# Nanobody variants against a Bacteroidota DUF2314 domain-containing protein

Target sequence: MKYILSILSFILTLSCNTKKIERENEPDIYNVESSDIEMNEAIKKAQKTLDSFEIAIQNNSRVFKFFGLKKRFEENGNIEHIWIGNIINSNGKFYGIVDNLPEKITNVKLGDTVEINKNEISDWMYVKNSKLHGGYTIRLLVKRMSESERQDFEKNSDIKL

Starting nanobody, numbered sequentially like the target rather than by an antibody scheme: DVQLVESGGGLVHPGGSLRLSCAASGRTSSIRAVGWFRQAPGKDREFVAAIYRNVDYTYYADSVQGRFTISRDNDKNSVYLQMNSLKPEDTAVYYCAAKILNLPFTSESSYAYWGRGTQVTVSS

Modelled complex:
């Protein structure tokens, strides 16, 4: 059955290295993209608030640091979201440098220059006065840490959420 | 938690070499990548190099490409930075840092755990 069993079949196609990625509602909690309601909501929040990123990067102020966009890539049915740094906004188009190693796709490499269309953006971030702005998927991942890991992250990180 | 301890810093003449070590302890299985950053007096901390824990992939800042080599020994929970052809502009405190989330590789804000740093001085 596609929806109930689709978790199993999607995870089998997505987990090229393993299907130990955990499951929910048996059956089979392997459809991580479609079953992660909180992550989808974080992505929607990032998309709805993207104009805050656009305003900040246009300011050229030295109080801003670490502008980043998370770009959705797709290759042969594989979807991967990868952080892009060194963002330039030129005539309403974003460009940047791939700043994470792709794990599933092969049509892009760490260090490549890419164009970023607004409909491909799944998160954004910048740091102002040591405080993270945006980063809605980051905030969710930190929330999912154990209490001790989250306290260590917040204590040792140079940024505040 | 994860603890990181750097060692191997020191004073060296231009053209010389140093090897930095970063020993990790604690919950090291959560580490996805280890990076080296450096901070010269009066400057912002900058990315130097990084290595993934489970994939043989390295990335270097342009300023050190070809002179520095990052490597790891997972059995010792250690990462090394071999620094060759050192220049006065390489003088800085060098920090190792551990990344546990899939965040920008070159951004210091992506790294959750940091060592206290080790001084490298290249005197002309």
């Amino acid at each position: 059955m596609k929806y109930i069993l689709s978790i199993l079949s999607f995870i089998l196609t997505l987990s090229c290295n393993t299907k130990k990625i955990e499951r929910e509602n048996e059956p089979d909690i392997y459809n991580v993209e479609s079953s992660d309601i909180e992550m989808n909501e974080a992505i929607k929040k990032a998309q709805k608030t993207l104009d805050s990123f656009e305003i900040a990067i246009q300011n050229n102020s030295r109080v801003f640091k670490f502008f980043g966009l998370k770009k959705r890539f797709e290759e042969n049915g594989n979807i991967e979201h990868i952080w892009i740094g060194n963002i330039i906004n030129s005539n309403g188009k974003f460009y940047g440098i791939v700043d994470n190693l792709p794990e599933k796709i092969t049509n892009v490499k760490l260090g490549d220059t890419v164009e970023i269309n607004k409909n491909e953006i799944s998160d954004w971030m910048y740091v102002k006065n040591s405080k993270l702005h945006g980063g809605y998927t980051i905030r969710l991942l930190v929330k999912r840490m154990s209490e001790s890991e989250r306290q260590d992250f917040e204590k040792n990180s140079d940024i505040k959420l | 938690d994860v603890q990181l301890v750097e060692s191997g810093g020191g004073l060296v003449h231009p053209g010389g070499s140093l090897r930095l070590s970063c020993a990790a302890s604690g919950r090291t299985s959560s580490i996805r990548a280890v990076g080296w950053f450096r901070q010269a007096p009066g400057k912002d901390r900058e990315f130097v190099a990084a290595i993934y824990r489970n994939v043989d992939y390295t990335y270097y800042a342009d300023s050190v490409q070809g002179r520095f080599t990052i490597s790891r020994d997972n059995d010792k929970n250690s990462v090394y930075l071999q620094m060759n052809s050192l220049k006065p502009e390489d003088t800085a405190v060098y920090y190792c840092a551990a990344k546990i989330l899939n965040l920008p590789f070159t951004s210091e804000s992506s790294y959750a755990y940091w060592g206290r740093g080790t001084q490298v001085t290249v005197s002309s």

Every structure and binding outcome here was computed, and none was measured.

## 1. Tyr111Phe

The sequence containing Tyr111Phe was predicted to bind more loosely than the starting design, which stayed best. This CDR3 tyrosine had only grazed target Ser157, yet without its hydroxyl the binder could not be placed reliably. The contacts did not explain why.

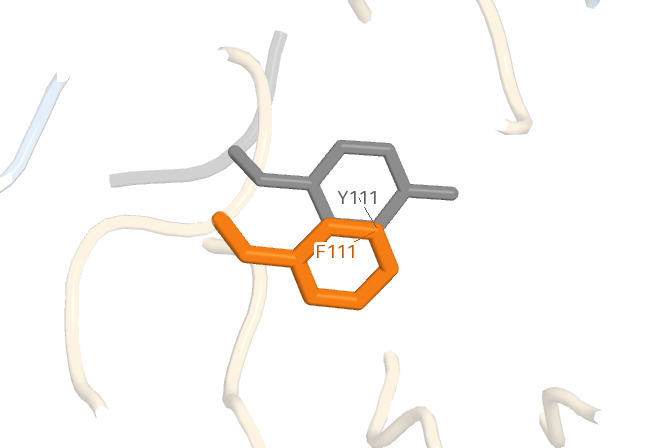
Tyr111Phe, with no target residue near enough to draw; close-ups show old side chains in gray, new ones in orange and target residues in blue. Dashes in these pictures mark polar contacts in a single prediction; only those that persist from model to model count as bonds in the text.

## 2. Ile100Glu, Phe105Tyr

This variant probably bound far worse, by prediction, and its pose was uncertain. In CDR3, Ile100 had packed against target Met145, and Phe105 against target Asp99 and Leu110. Both changes put polar groups into packing positions, a plausible cost, though neither was isolated.

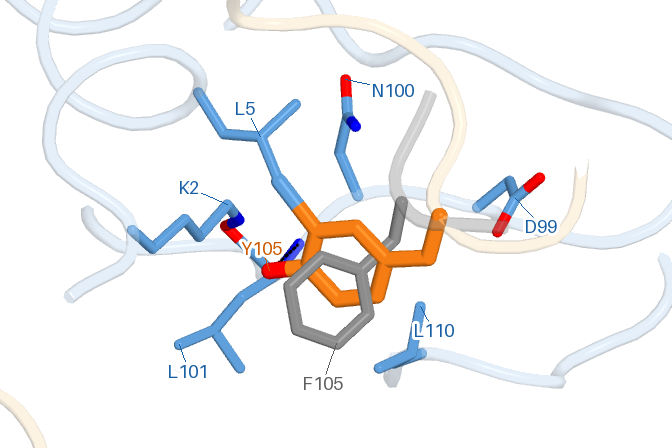
Phe105Tyr with target Asp99, Asn100, Leu101 and Leu110.

## 3. Phe105Val

With Phe105Val on the binder, predicted affinity increased greatly, making this the best design so far. Valine preserved the backbone hydrogen bonds to target Asp99 and the packing on Asp99 and Leu110. Binder Tyr52 gained a hydrogen bond to target Asn100, while binder Pro104 lost touch with target Met125. The smaller side chain may have let the loop seat more comfortably.

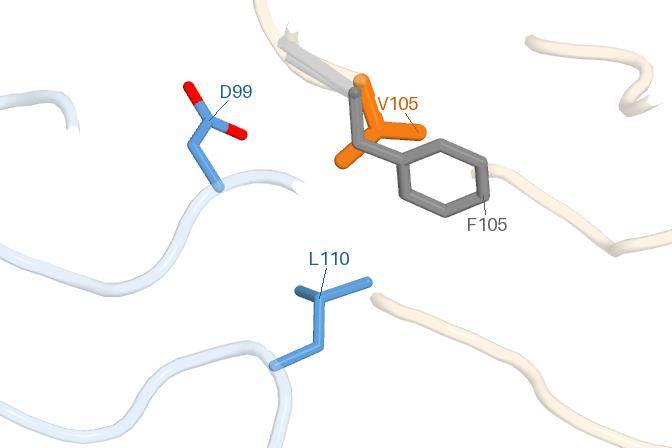
Phe105Val with target Asp99 and Leu110.

## 4. Arg32Lys, Tyr59Asp, Leu103Ile

When these changes were introduced, modelled binding weakened sharply and no dependable pose emerged. Arg32 in CDR1 had formed a salt bridge with target Glu103, and Tyr59 in CDR2 had rested on target Leu110 and Gly111. CDR3's Leu103 had packed against target Ile138 and Phe153. Aspartate seemed ill suited to the nonpolar Leu110 surface, but any of the changes could have contributed.

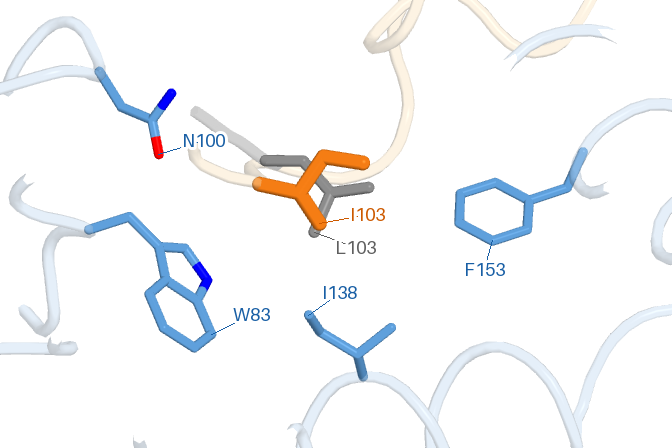
Leu103Ile with target Trp83, Asn100, Ile138 and Phe153.

## 5. Arg27Lys, Thr106His, Ala112Asn

On this prediction, the trio made binding much weaker, with the binder's placement unresolved. CDR1's Arg27 had paired with target Glu149. In CDR3, Thr106 had hydrogen-bonded to target Asp99, and Ala112 had sat against target Phe153. Larger residues at those last two sites may have crowded the interface.

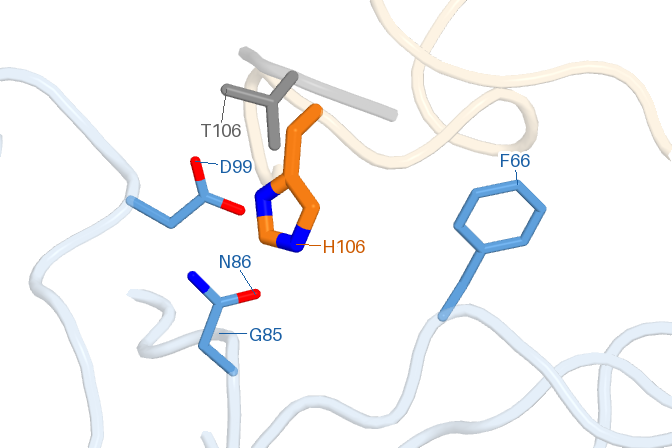
Thr106His with target Phe66, Gly85, Asn86 and Asp99.

## 6. Tyr52Ala, Tyr59Met, Thr106Ser

The computed call for this combination was far worse. In CDR2, Ala52 still touched target Leu101 but lacked the tyrosine's hydrogen bonds to target Asn100 and the Leu101 backbone. Met59 kept target Leu110 but lost Gly111. Ser106 retained the hydrogen bonds to target Asp99 without threonine's packing. Together, these losses likely thinned the interface.

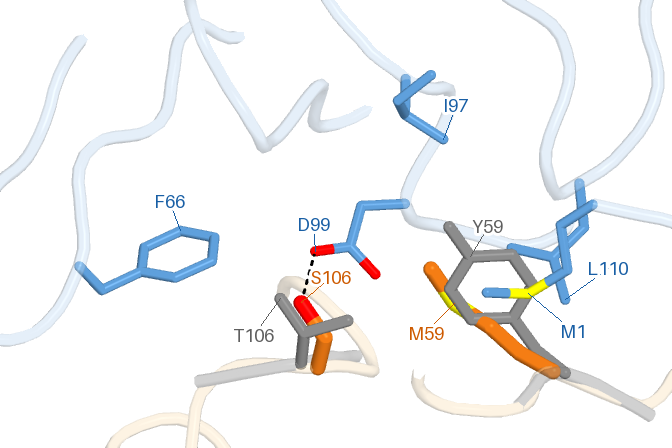
Tyr59Met and Thr106Ser with target Phe66, Ile97, Asp99 and Leu110, the old binder overlaid on the new pose.

## 7. Tyr57Phe, Pro104Phe, Val105Phe

The sequence containing these changes was predicted to bind far more loosely, without a trustworthy pose. Tyr57 in CDR2 had packed on target Leu101 and Leu110 and hydrogen-bonded to the Leu110 backbone, a bond phenylalanine's ring cannot make. Pro104 in CDR3 had lain against target Phe66, Trp83 and Asp99. Undoing the favorable Val105 was a likely contributor.

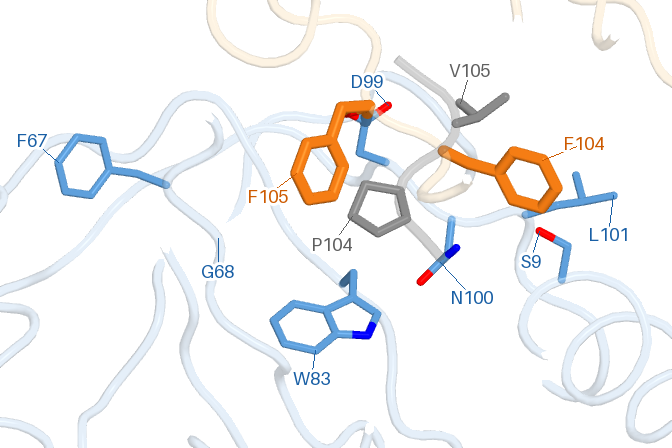
Pro104Phe and Val105Phe with target Gly68, Trp83, Asp99 and Leu101.

## 8. Arg32Lys, Ser107Ala

This variant probably bound better, according to the prediction, and became the best design so far, carrying Val105 forward. Lys32 gave up the salt bridge to target Glu103. Ala107 in CDR3 stayed against target Phe66, whose ring may suit a methyl better than a hydroxyl. Hydrogen bonding to target Asn100 shifted from binder Asn102 and Leu103 to binder Lys99. The contacts offered no clear reason for the gain.

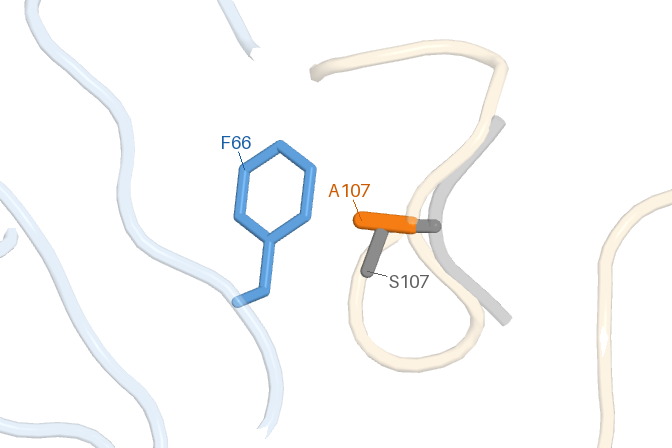
Ser107Ala with target Phe66.

## 9. Val105Phe, Ala107Ser

With both reversions on the binder, predicted affinity fell far below the best design so far. Phe105 still engaged target Asp99 and Leu110, Ser107 still met target Phe66, and the bonds to target Asn100 shifted back. Such similar contacts explained little. However, only Lys32 now differed from the start, suggesting that it could not sustain the earlier gains alone.

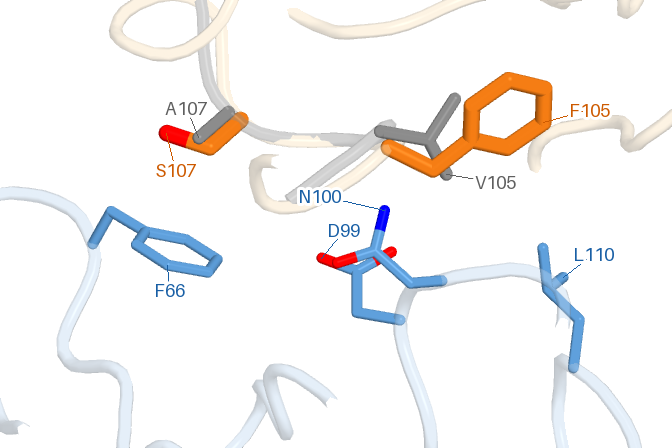
Val105Phe and Ala107Ser with target Phe66, Asp99, Asn100 and Leu110.

## 10. Tyr57Thr, Lys99Pro, Thr106Ile

Introducing these changes weakened modelled binding severely and left the pose in doubt. They removed the ring that covered target Leu101 and Leu110, the CDR3 lysine that bonded to target Asn100, and the hydroxyl that bonded to target Asp99. Proline may also have distorted the base of CDR3.

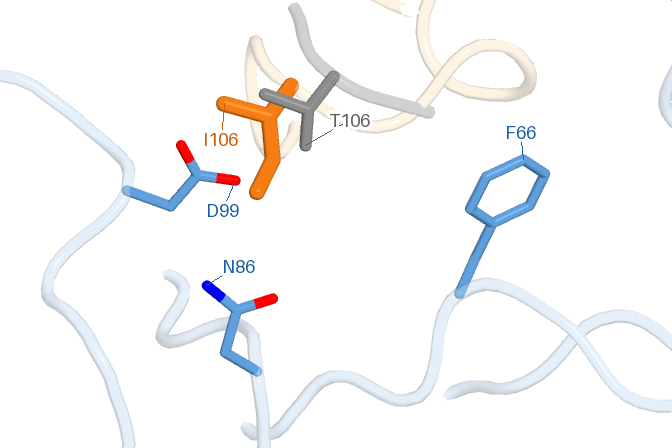
Thr106Ile with target Phe66, Asn86 and Asp99.

## 11. Arg27Asn, Ala107Trp

On this prediction, the pair made binding about the same, and neither change was kept. Asn27 lost arginine's salt bridge to target Glu149 and hydrogen bond to target Ser148. Trp107 spread beyond target Phe66 to Phe67, Gly68 and Met125, while binder Pro104 left Phe66. Gains and losses may have cancelled, but there was evidently room for a large ring.

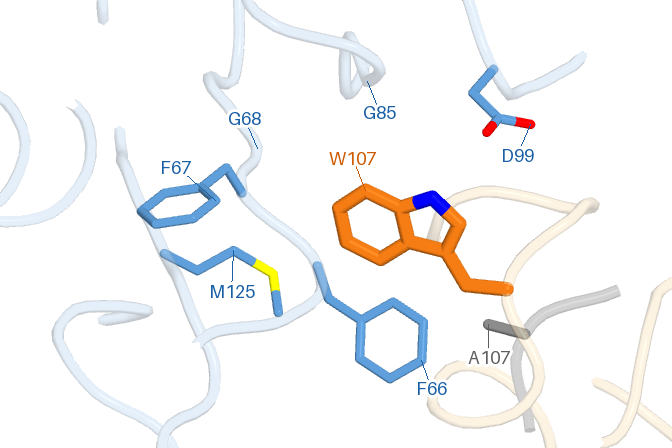
Ala107Trp with target Phe66, Phe67, Gly68 and Met125.

## 12. Asn102Thr, Tyr113His

The computed verdict on these CDR3 changes was far worse. Asn102 had hydrogen-bonded to target Glu103, whereas threonine only brushed Trp83, Asn100 and Glu103. Tyr113 had both bonded to and packed on target Asp152, which histidine hardly reached. Both replacements were probably too short to maintain those interactions.

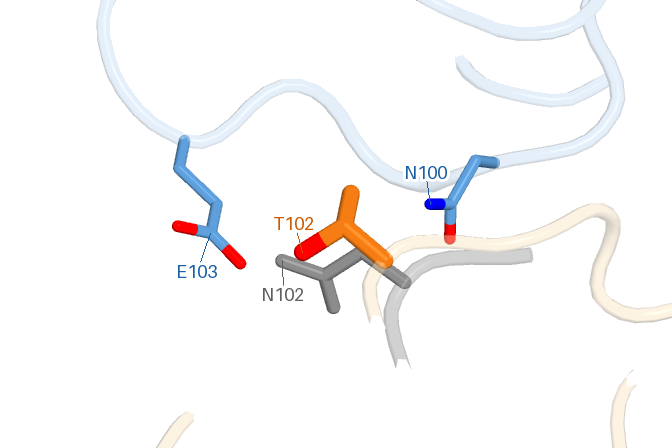
Asn102Thr with target Asn100 and Glu103.

## 13. Ile100Gly, Tyr113Phe

The sequence containing this pair was predicted to bind more loosely. Gly100 abandoned target Met145. Phe113 packed on target Asp152 and Asn156 but lost the hydrogen bond to Asp152. Contacts also rearranged elsewhere, including a salt bridge from binder Lys32 to target Glu103, but apparently did not compensate.

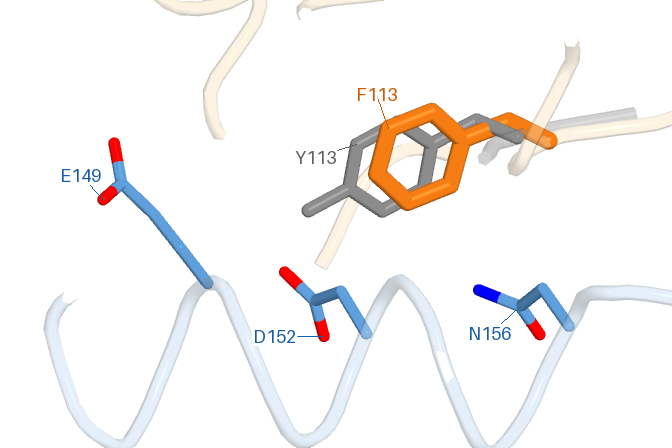
Tyr113Phe with target Glu149, Asp152 and Asn156.

## 14. Glu108Lys, Ser109His

This CDR3 variant probably bound about equally in the prediction and was not adopted. Glu108 had paired with target Lys65 while lying near the like-charged Asp158. Lys108 instead paired with Asp158 and touched Phe66, trading one salt bridge for another. His109 extended serine's Asp158 contact to target Phe66, Val127 and Ile159 and bonded to the Ser157 backbone. The broader contact brought no evident net benefit.

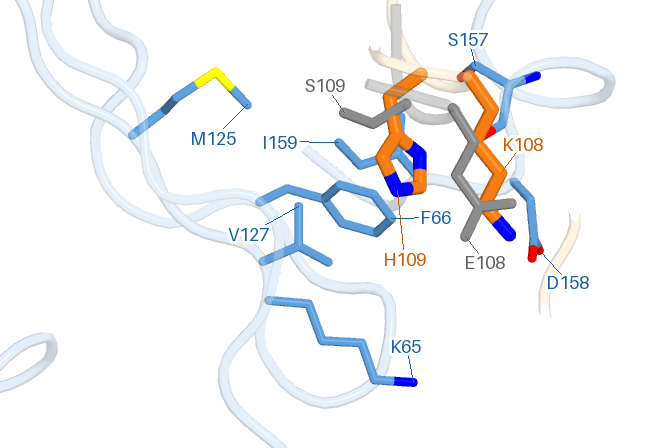
Glu108Lys and Ser109His with target Lys65, Phe66, Val127, Asp158 and Ile159.

## 15. Val55Pro, Pro104Phe, Ser109Ile

With these changes on the binder, predicted affinity increased over the best design so far, and all were kept. Pro55 in CDR2 packed on target Leu101, which valine had only skimmed. Phe104 retained target Trp83 and Asp99 and exchanged Phe66 for Gly68 and Met125. Ile109 left target Asp158 for the nonpolar Leu132 and Ile159. Binder Asn102 and Leu103 also regained their bonds to target Asn100.

Better hydrophobic packing was a plausible cause, though no change was isolated. Phe104 had also appeared in variant 7, so its value may depend on having the smaller Val105 beside it.

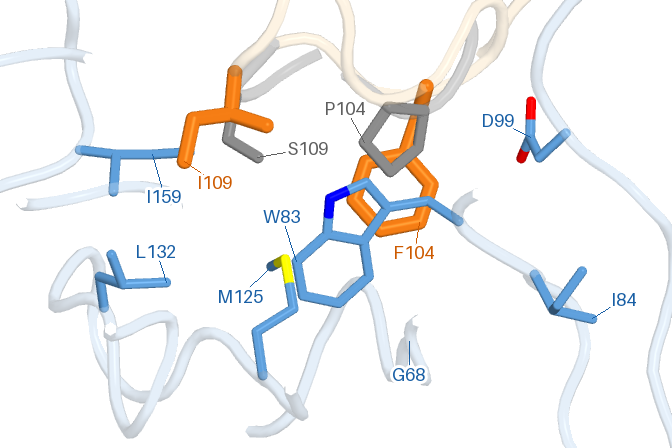
Pro104Phe and Ser109Ile with target Gly68, Trp83, Met125, Leu132 and Ile159.

## The final design

Variant 15 was the overall best, combining Arg32Lys, Val55Pro, Pro104Phe, Phe105Val, Ser107Ala and Ser109Ile. It was predicted to bind far better than the start, with a confidently modelled interface.

Final sequence: DVQLVESGGGLVHPGGSLRLSCAASGRTSSIKAVGWFRQAPGKDREFVAAIYRNPDYTYYADSVQGRFTISRDNDKNSVYLQMNSLKPEDTAVYYCAAKILNLFVTAEISYAYWGRGTQVTVSS

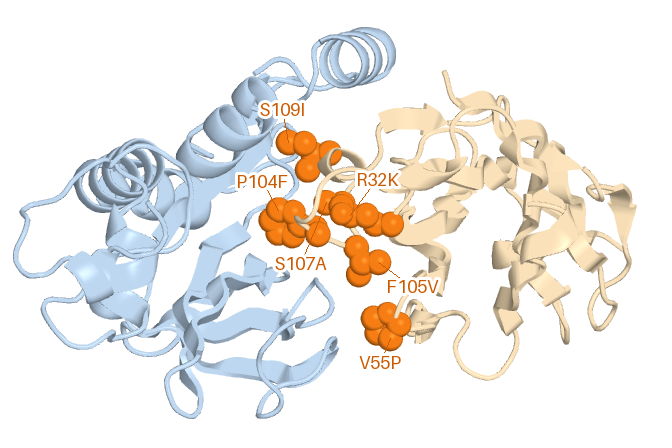
The final complex, with the target in pale blue, the binder in pale orange and side chains differing from the start as orange spheres.

## What this target wants

The predictions favored a CDR3 anchored on target Asp99 and Asn100. Binder position 105 bonded to Asp99 through its backbone and did best with compact valine, the only improvement traced to a single change. Thr106 supplied both a hydroxyl and packing against Asp99, and Asn102 bonded to Asn100.

Around that anchor, the favored side chains were nonpolar: binder Ile100 and Leu101 on target Met145, Leu103 and Phe104 around target Trp83, Ala107 on target Phe66, and Ile109 on target Leu132 and Ile159. In CDR2, Tyr52, Pro55, Tyr57 and Tyr59 covered the surface around target Leu101 and Leu110. Binder Tyr113 offered a hydroxyl to target Asp152.

The predictions argued against aromatic rings at binder position 105 and against removing the Tyr111 hydroxyl. Less certainly, since the changes came in groups, they disfavored acidic residues on nonpolar patches and replacing Thr106 or the contacting tyrosines. Salt bridges from CDR1 appeared more dispensable, and extra contacts alone did not ensure stronger predicted binding.